The target is a DUF211 domain-containing protein from Thermoproteaceae: MSGGDEPLLRRVVLDVDAPSELEIIKLANELGRIKGVAAVYVKVEETDVGVLGLRIVMEGSIDFNEIRRVIEVNGAVIRSIDEVSVGEYILKG

The starting design is a 64-residue minibinder: MSKFERIGPFDTMEELRKAMKEVGFPESFKPNFSPDDKISVYAGYPYGYLVMKENNKFYVLLEV

The two are predicted to dock like this:
Amino acid sequence: MSGGDEPLLRRVVLDVDAPSELEIIKLANELGRIKGVAAVYVKVEETDVGVLGLRIVMEGSIDFNEIRRVIEVNGAVIRSIDEVSVGEYILKG
Amino acid sequence: MSKFERIGPFDTMEELRKAMKEVGFPESFKPNFSPDDKISVYAGYPYGYLVMKENNKFYVLLEV
């Protein structure tokens, strides 16, 4: 897989666990600066002791490895990839 | 660390867009917040704006 031709993502929806100290504005801003990103949406879905549960939606033409890198550099962990779209159009699922 | 100034609060996204129209807020950038969002942030490229919903109020966030 490494060095192969991975498709760029048109849309992705992530479930992310983050430390409660993480500034979601900073995270949203950094995700928005990834090459090919058109839009980022970060929502706090739940709070627990020391942990934020985030839903992150991104659209554009995006390298998933860059998304993972930015999330992990901020101390967060991707729990699940809930939706992935590739290609020009987003299908309603 | 980057710091952000808030413009707001606005009661609705419609009010936010009207208020920001005079300063060039693009109408094509249309954040789609859910009514039940309590805290959420929308960032749009290439427009460079961040919009936040917090406690049923809306804010434009400007990096300073």

The site on the target combines a helical face (I24, I25, A28, N29, G32, R33) with loop residue V37 and a strand running from A38 to V44. The binder's second strand pairs with that strand through backbone hydrogen bonds from I39, V41 and A43, and its loop residue Y45 extends the pairing. Binder F4, L50, M52 and L61 cover the helix. At the edges, binder D36 and D37 form salt bridges with target K43, and binder E63 forms one with target R33.

All structures and binding outcomes here are computed predictions rather than measurements. Each mutant is made from the running best, initially the starting design, and compared with it.

S40W against the target: a large predicted regression from the running best. Binder S40, on the second strand, lies against target Y41 and K43. With tryptophan there, the binder has no reliable placement. The bulky ring probably cannot fit between these long side chains without disturbing the strand pairing.

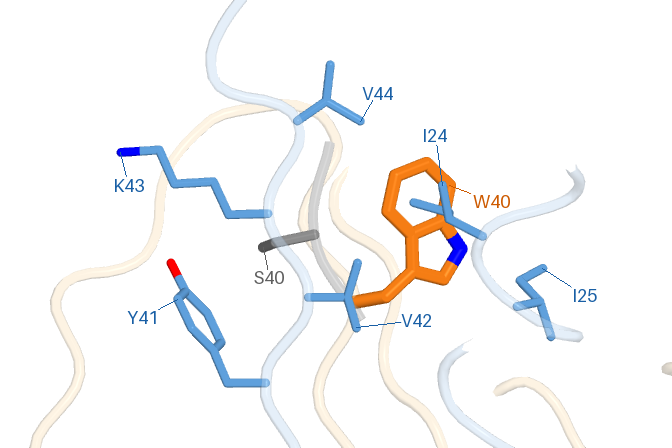
S40W laid onto the earlier pose near target Y41 and K43, with the old side chain gray, the new one orange and target residues blue. Throughout, dashed lines are the polar contacts of just the one model drawn; some don't hold up in repeat predictions, and the text doesn't count them.

The sequence containing Y42R and E63R is predicted to bind far more loosely. Binder Y42, on the second strand, rests on target A39 and Y41, while E63, on the fourth, pairs with target R33. The mutant's pose is uncertain. Putting a positive charge opposite R33 is a plausible cause, but the two swaps cannot be separated.

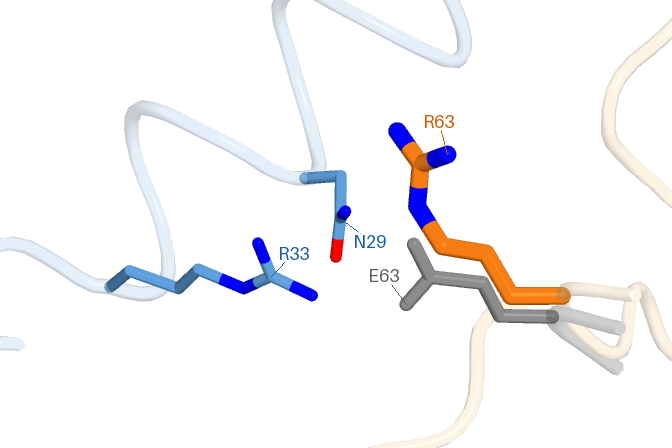
E63R laid onto the earlier pose, beside target N29 and R33.

Computationally, the binder carrying M1H and D37M binds much less favorably than the running best. Binder M1 has no lasting contact, whereas loop residue D37 hydrogen-bonds to target Y41 and forms a salt bridge with K43. Methionine can replace neither interaction, and no dependable complex emerges. D37M is the likelier cause, though it is not tested alone.

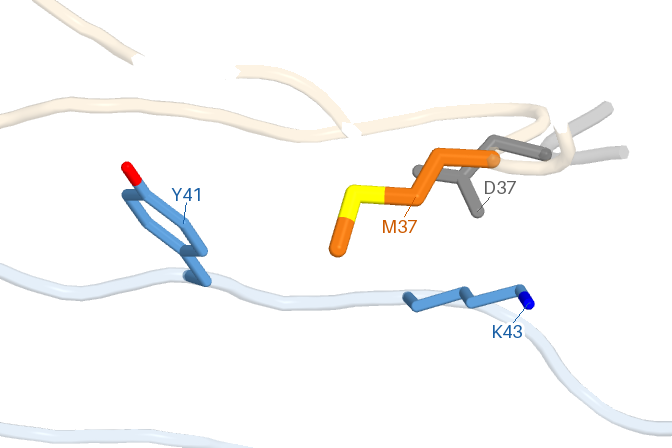
D37M beside target Y41 and K43.

Predicted affinity following F33H and Y45A, with the running best as reference, decreases sharply. Both positions are in binder loops: F33 touches target Y41, and the Y45 backbone bonds to target A38. The mutant cannot be placed with confidence. Alanine retains the backbone groups, so lost aromatic packing or a changed loop shape, from either swap, may be responsible.

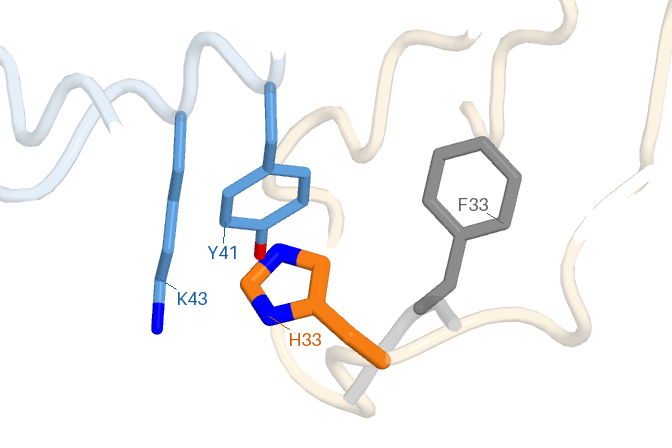
F33H laid onto the earlier pose, near target Y41 and K43.

A43E with L50H is expected to impair binding severely. Binder A43 sits against target A28 while its backbone bonds to V40, and binder L50, on the third strand, covers target I25 and N29. No clear binding mode remains. Burying a carboxylate in an alanine-sized space is probably costly, and a polar histidine over the helix may also contribute.

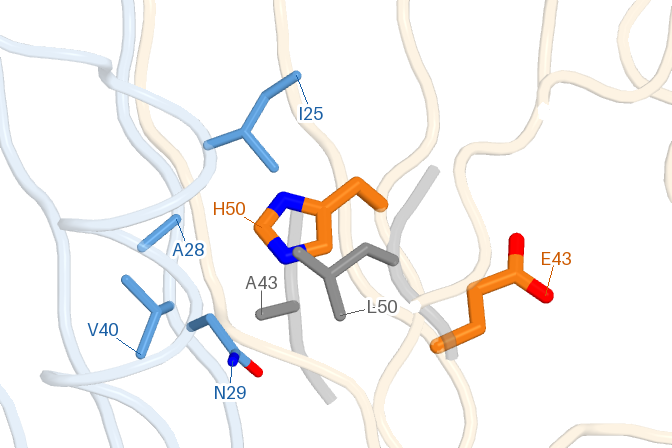
A43E and L50H laid onto the earlier pose, with target I25, A28, N29 and V40.

Y42L against the target: a predicted improvement on the running best. The binder's tyrosine touches target A39 and Y41, while leucine keeps only Y41, and binder S40 also loses its contact with Y41. These losses do not explain the gain, although a compact aliphatic group may simply sit more easily beside the target's ring. Y42L is carried forward.

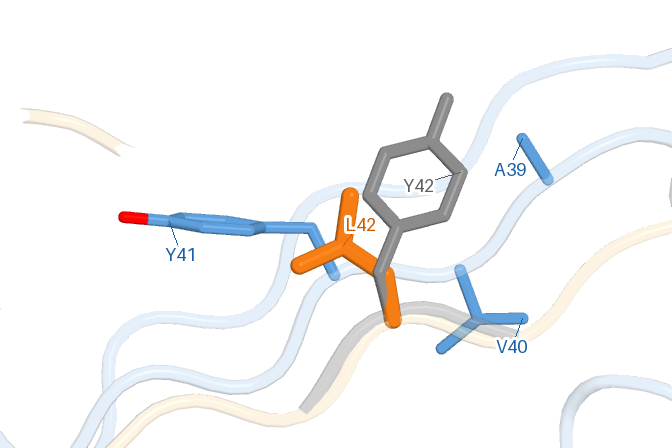
Y42L beside target A39, V40 and Y41.

The sequence containing F4L is predicted to bind more loosely. On the binder's first strand, F4 spans target I25 and N29, but leucine reaches only I25. Both side chains are hydrophobic, so the ring's reach and breadth appear to matter on this part of the helix. The running best keeps F4.

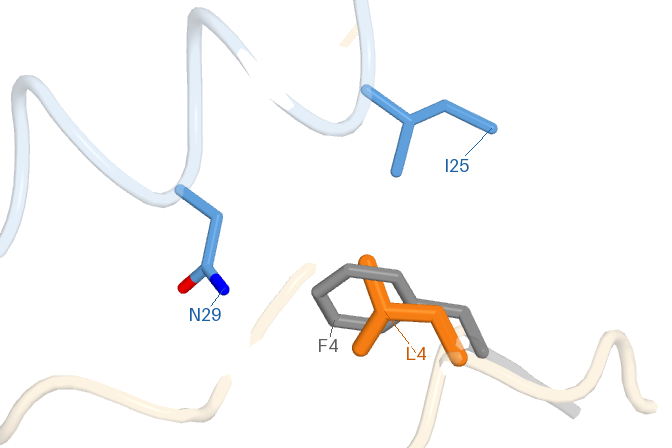
F4L beside target I25 and N29.

Computationally, the binder carrying F4H and E63R compares very unfavorably with the running best. The swaps put a polar ring where binder F4 covers target I25 and N29, and reverse the charge facing target R33. The pose becomes unreliable. Either change could account for this, and neither is kept.

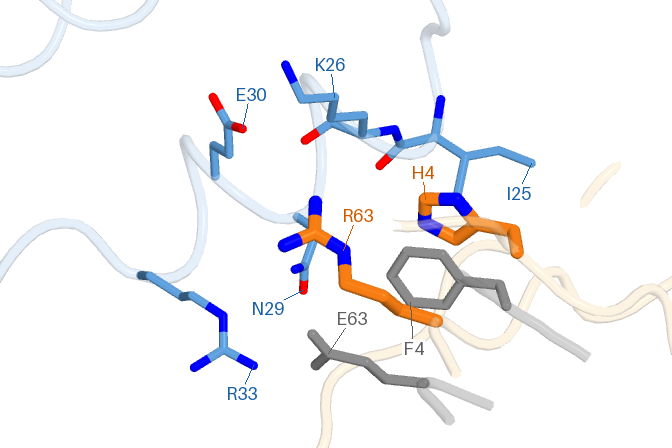
E63R and F4H laid onto the earlier pose, near target I25, N29 and R33.

Modelled affinity following S34Y and E63V falls far below that of the running best. Binder S34 is a loop residue without a stable contact, while valine at 63 removes the salt bridge to target R33. No convincing complex forms. Losing the acid may be costly even without charge reversal, though an effect of the new tyrosine cannot be excluded.

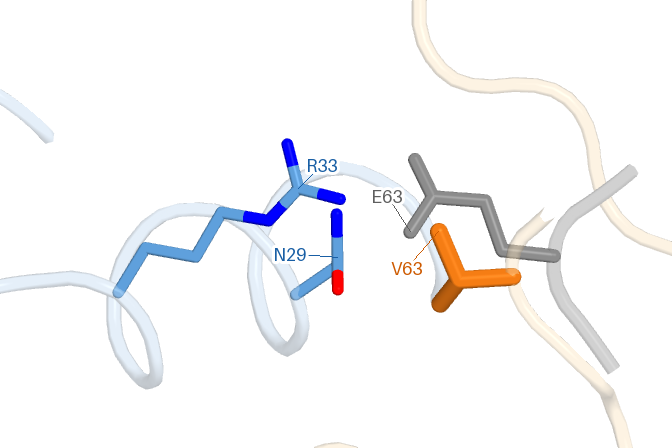
E63V beside target N29 and R33.

M1S probably improves binding, according to the prediction. Neither methionine nor serine at the binder's N-terminus stays in contact with the target, so the interface offers no explanation. M1S joins Y42L in the running best.

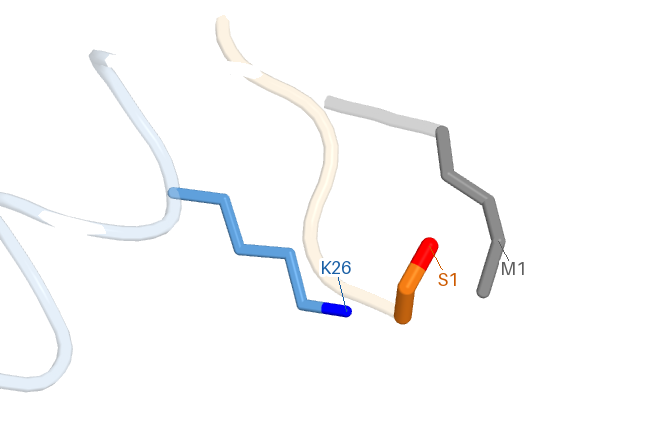
M1S near target K26, with the earlier binder laid onto the new pose.

D37Y against the target: a large predicted regression from the running best. Binder D37 engages both target Y41 and K43, and with tyrosine in its place the binder has no trustworthy pose. This swap isolates the position. Together with the earlier mutant containing D37M, it suggests that this loop needs a small, negatively charged hydrogen-bond acceptor.

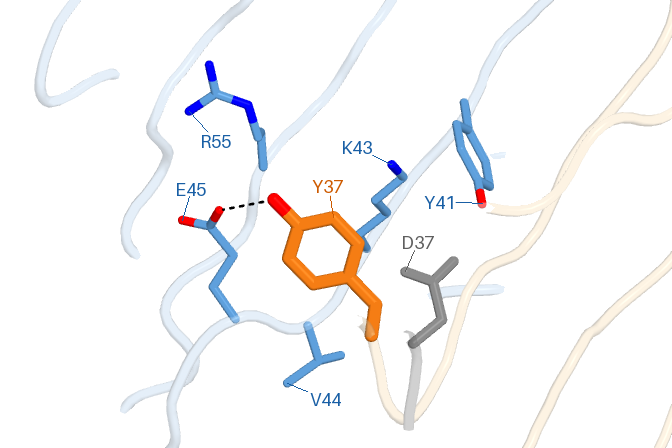
D37Y among target Y41, K43, E45 and R55.

The sequence containing I39L and L42I is predicted to bind more tightly. On the binder's second strand, L39 keeps the backbone bond and packing with target V44 and now also reaches I24. Binder I42 rests on target Y41 as leucine does. The added hydrophobic contact may help, as may the preference of β-branched isoleucine for strands, but neither swap is isolated. Both are carried forward.

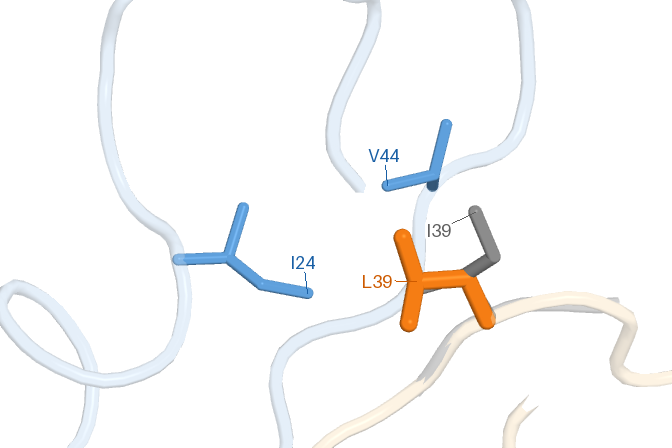
I39L beside target I24 and V44.

Computationally, the binder carrying L39Y binds comparably to the running best. Tyrosine preserves the packing against target I24 and V44 and the backbone bond to V44. This end of the binder strand seems open enough to accept a ring, without gaining from it. The running best keeps L39.

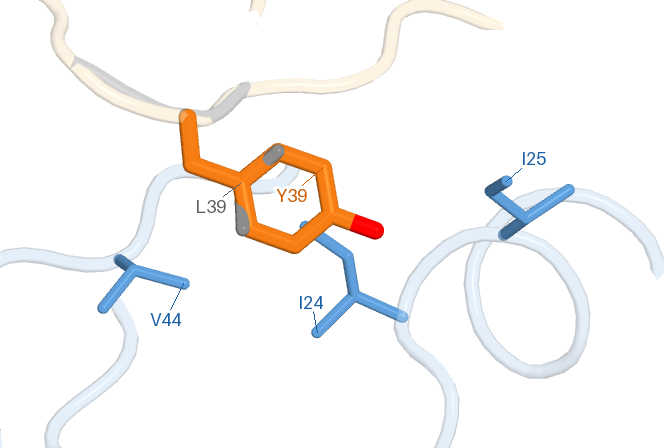
L39Y beside target I24, I25 and V44.

Predicted affinity following F4V and A43L decreases greatly relative to the running best. Binder V4 only grazes target I25 and no longer reaches N29. Binder L43 keeps the backbone bond to target V40 and gains contact with N29, but binder V41 loses its packing against target I25 and A28. Leucine may wedge the sheet away from the helix while valine leaves it less covered. The share of each is unknown.

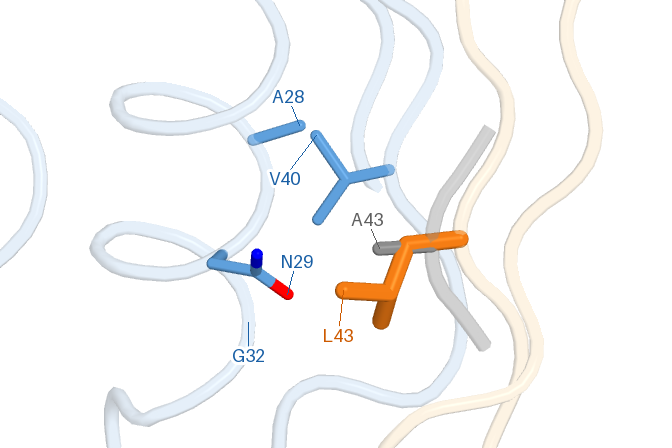
A43L among target A28, N29, G32 and V40.

L39D with E63H is expected to impair binding greatly. Aspartate brings a charge to the hydrophobic patch of target I24 and V44. Histidine replaces the binder glutamate that, in the running best, hydrogen-bonds to target N29 and pairs with R33. The mutant has no well-defined pose, and either mismatch could be the reason.

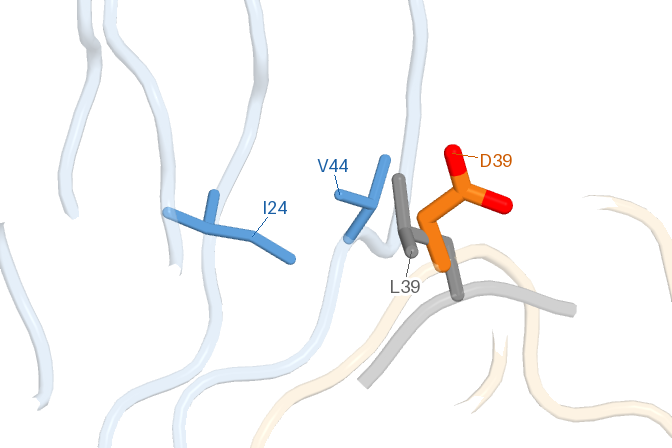
L39D beside target I24 and V44.

V41M against the target: a large predicted regression from the running best. In the middle of the binder's second strand, methionine still touches target I24, I25 and A28 and keeps the backbone bond to V42. Farther along, binder Y45 loses both its backbone bond and its packing with target A38, while binder Y47 gains contact with target G32. The longer side chain probably shifts the binder enough to open that end of the pairing. V41 stays.

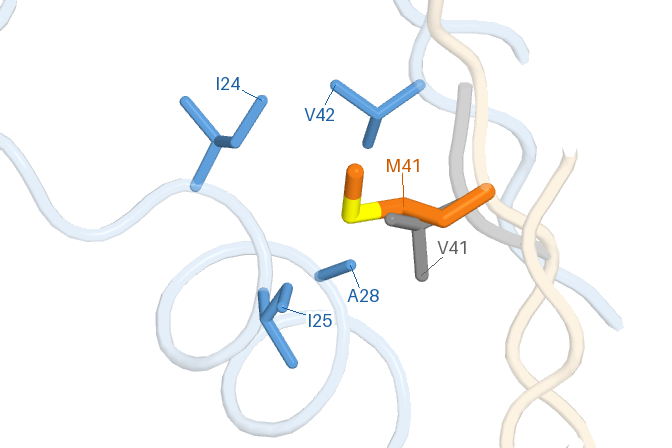
V41M among target I24, I25, A28 and V42.

The best design in the series carries M1S, I39L and Y42I, and is predicted to bind far better than the start, with a confidently modelled interface: SSKFERIGPFDTMEELRKAMKEVGFPESFKPNFSPDDKLSVIAGYPYGYLVMKENNKFYVLLEV

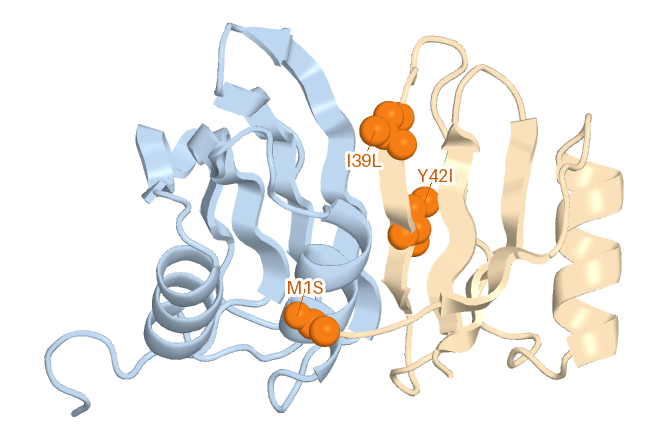
The whole final complex, with the target pale blue, the binder pale orange and side chains that differ from the start as orange spheres.

For this target, the predictions favor a binder strand that pairs with the target's A38 to V44 segment through the backbones of binder positions 39, 41, 43 and 45. Side-chain size along that strand appears to matter. Valine is preferred to methionine at 41 and serine to tryptophan at 40. Alanine looks safest at 43, although that evidence comes from double mutants. Position 39 accepts leucine or tyrosine against target I24 and V44, and position 42 favors leucine or isoleucine against target Y41.

Over the target helix, the predictions favor a broad hydrophobic cover for I25 and N29, supplied by binder F4 together with L50, M52 and L61, of which the latter two are never varied. At the edges they favor acids: binder D37 for target Y41 and K43 and, on the evidence of double mutants, binder E63 for target N29 and R33. They argue against adding bulk at binder positions 40, 41 or 43, shrinking F4, placing charges on the hydrophobic face, and replacing either of those acids with a neutral or positive side chain.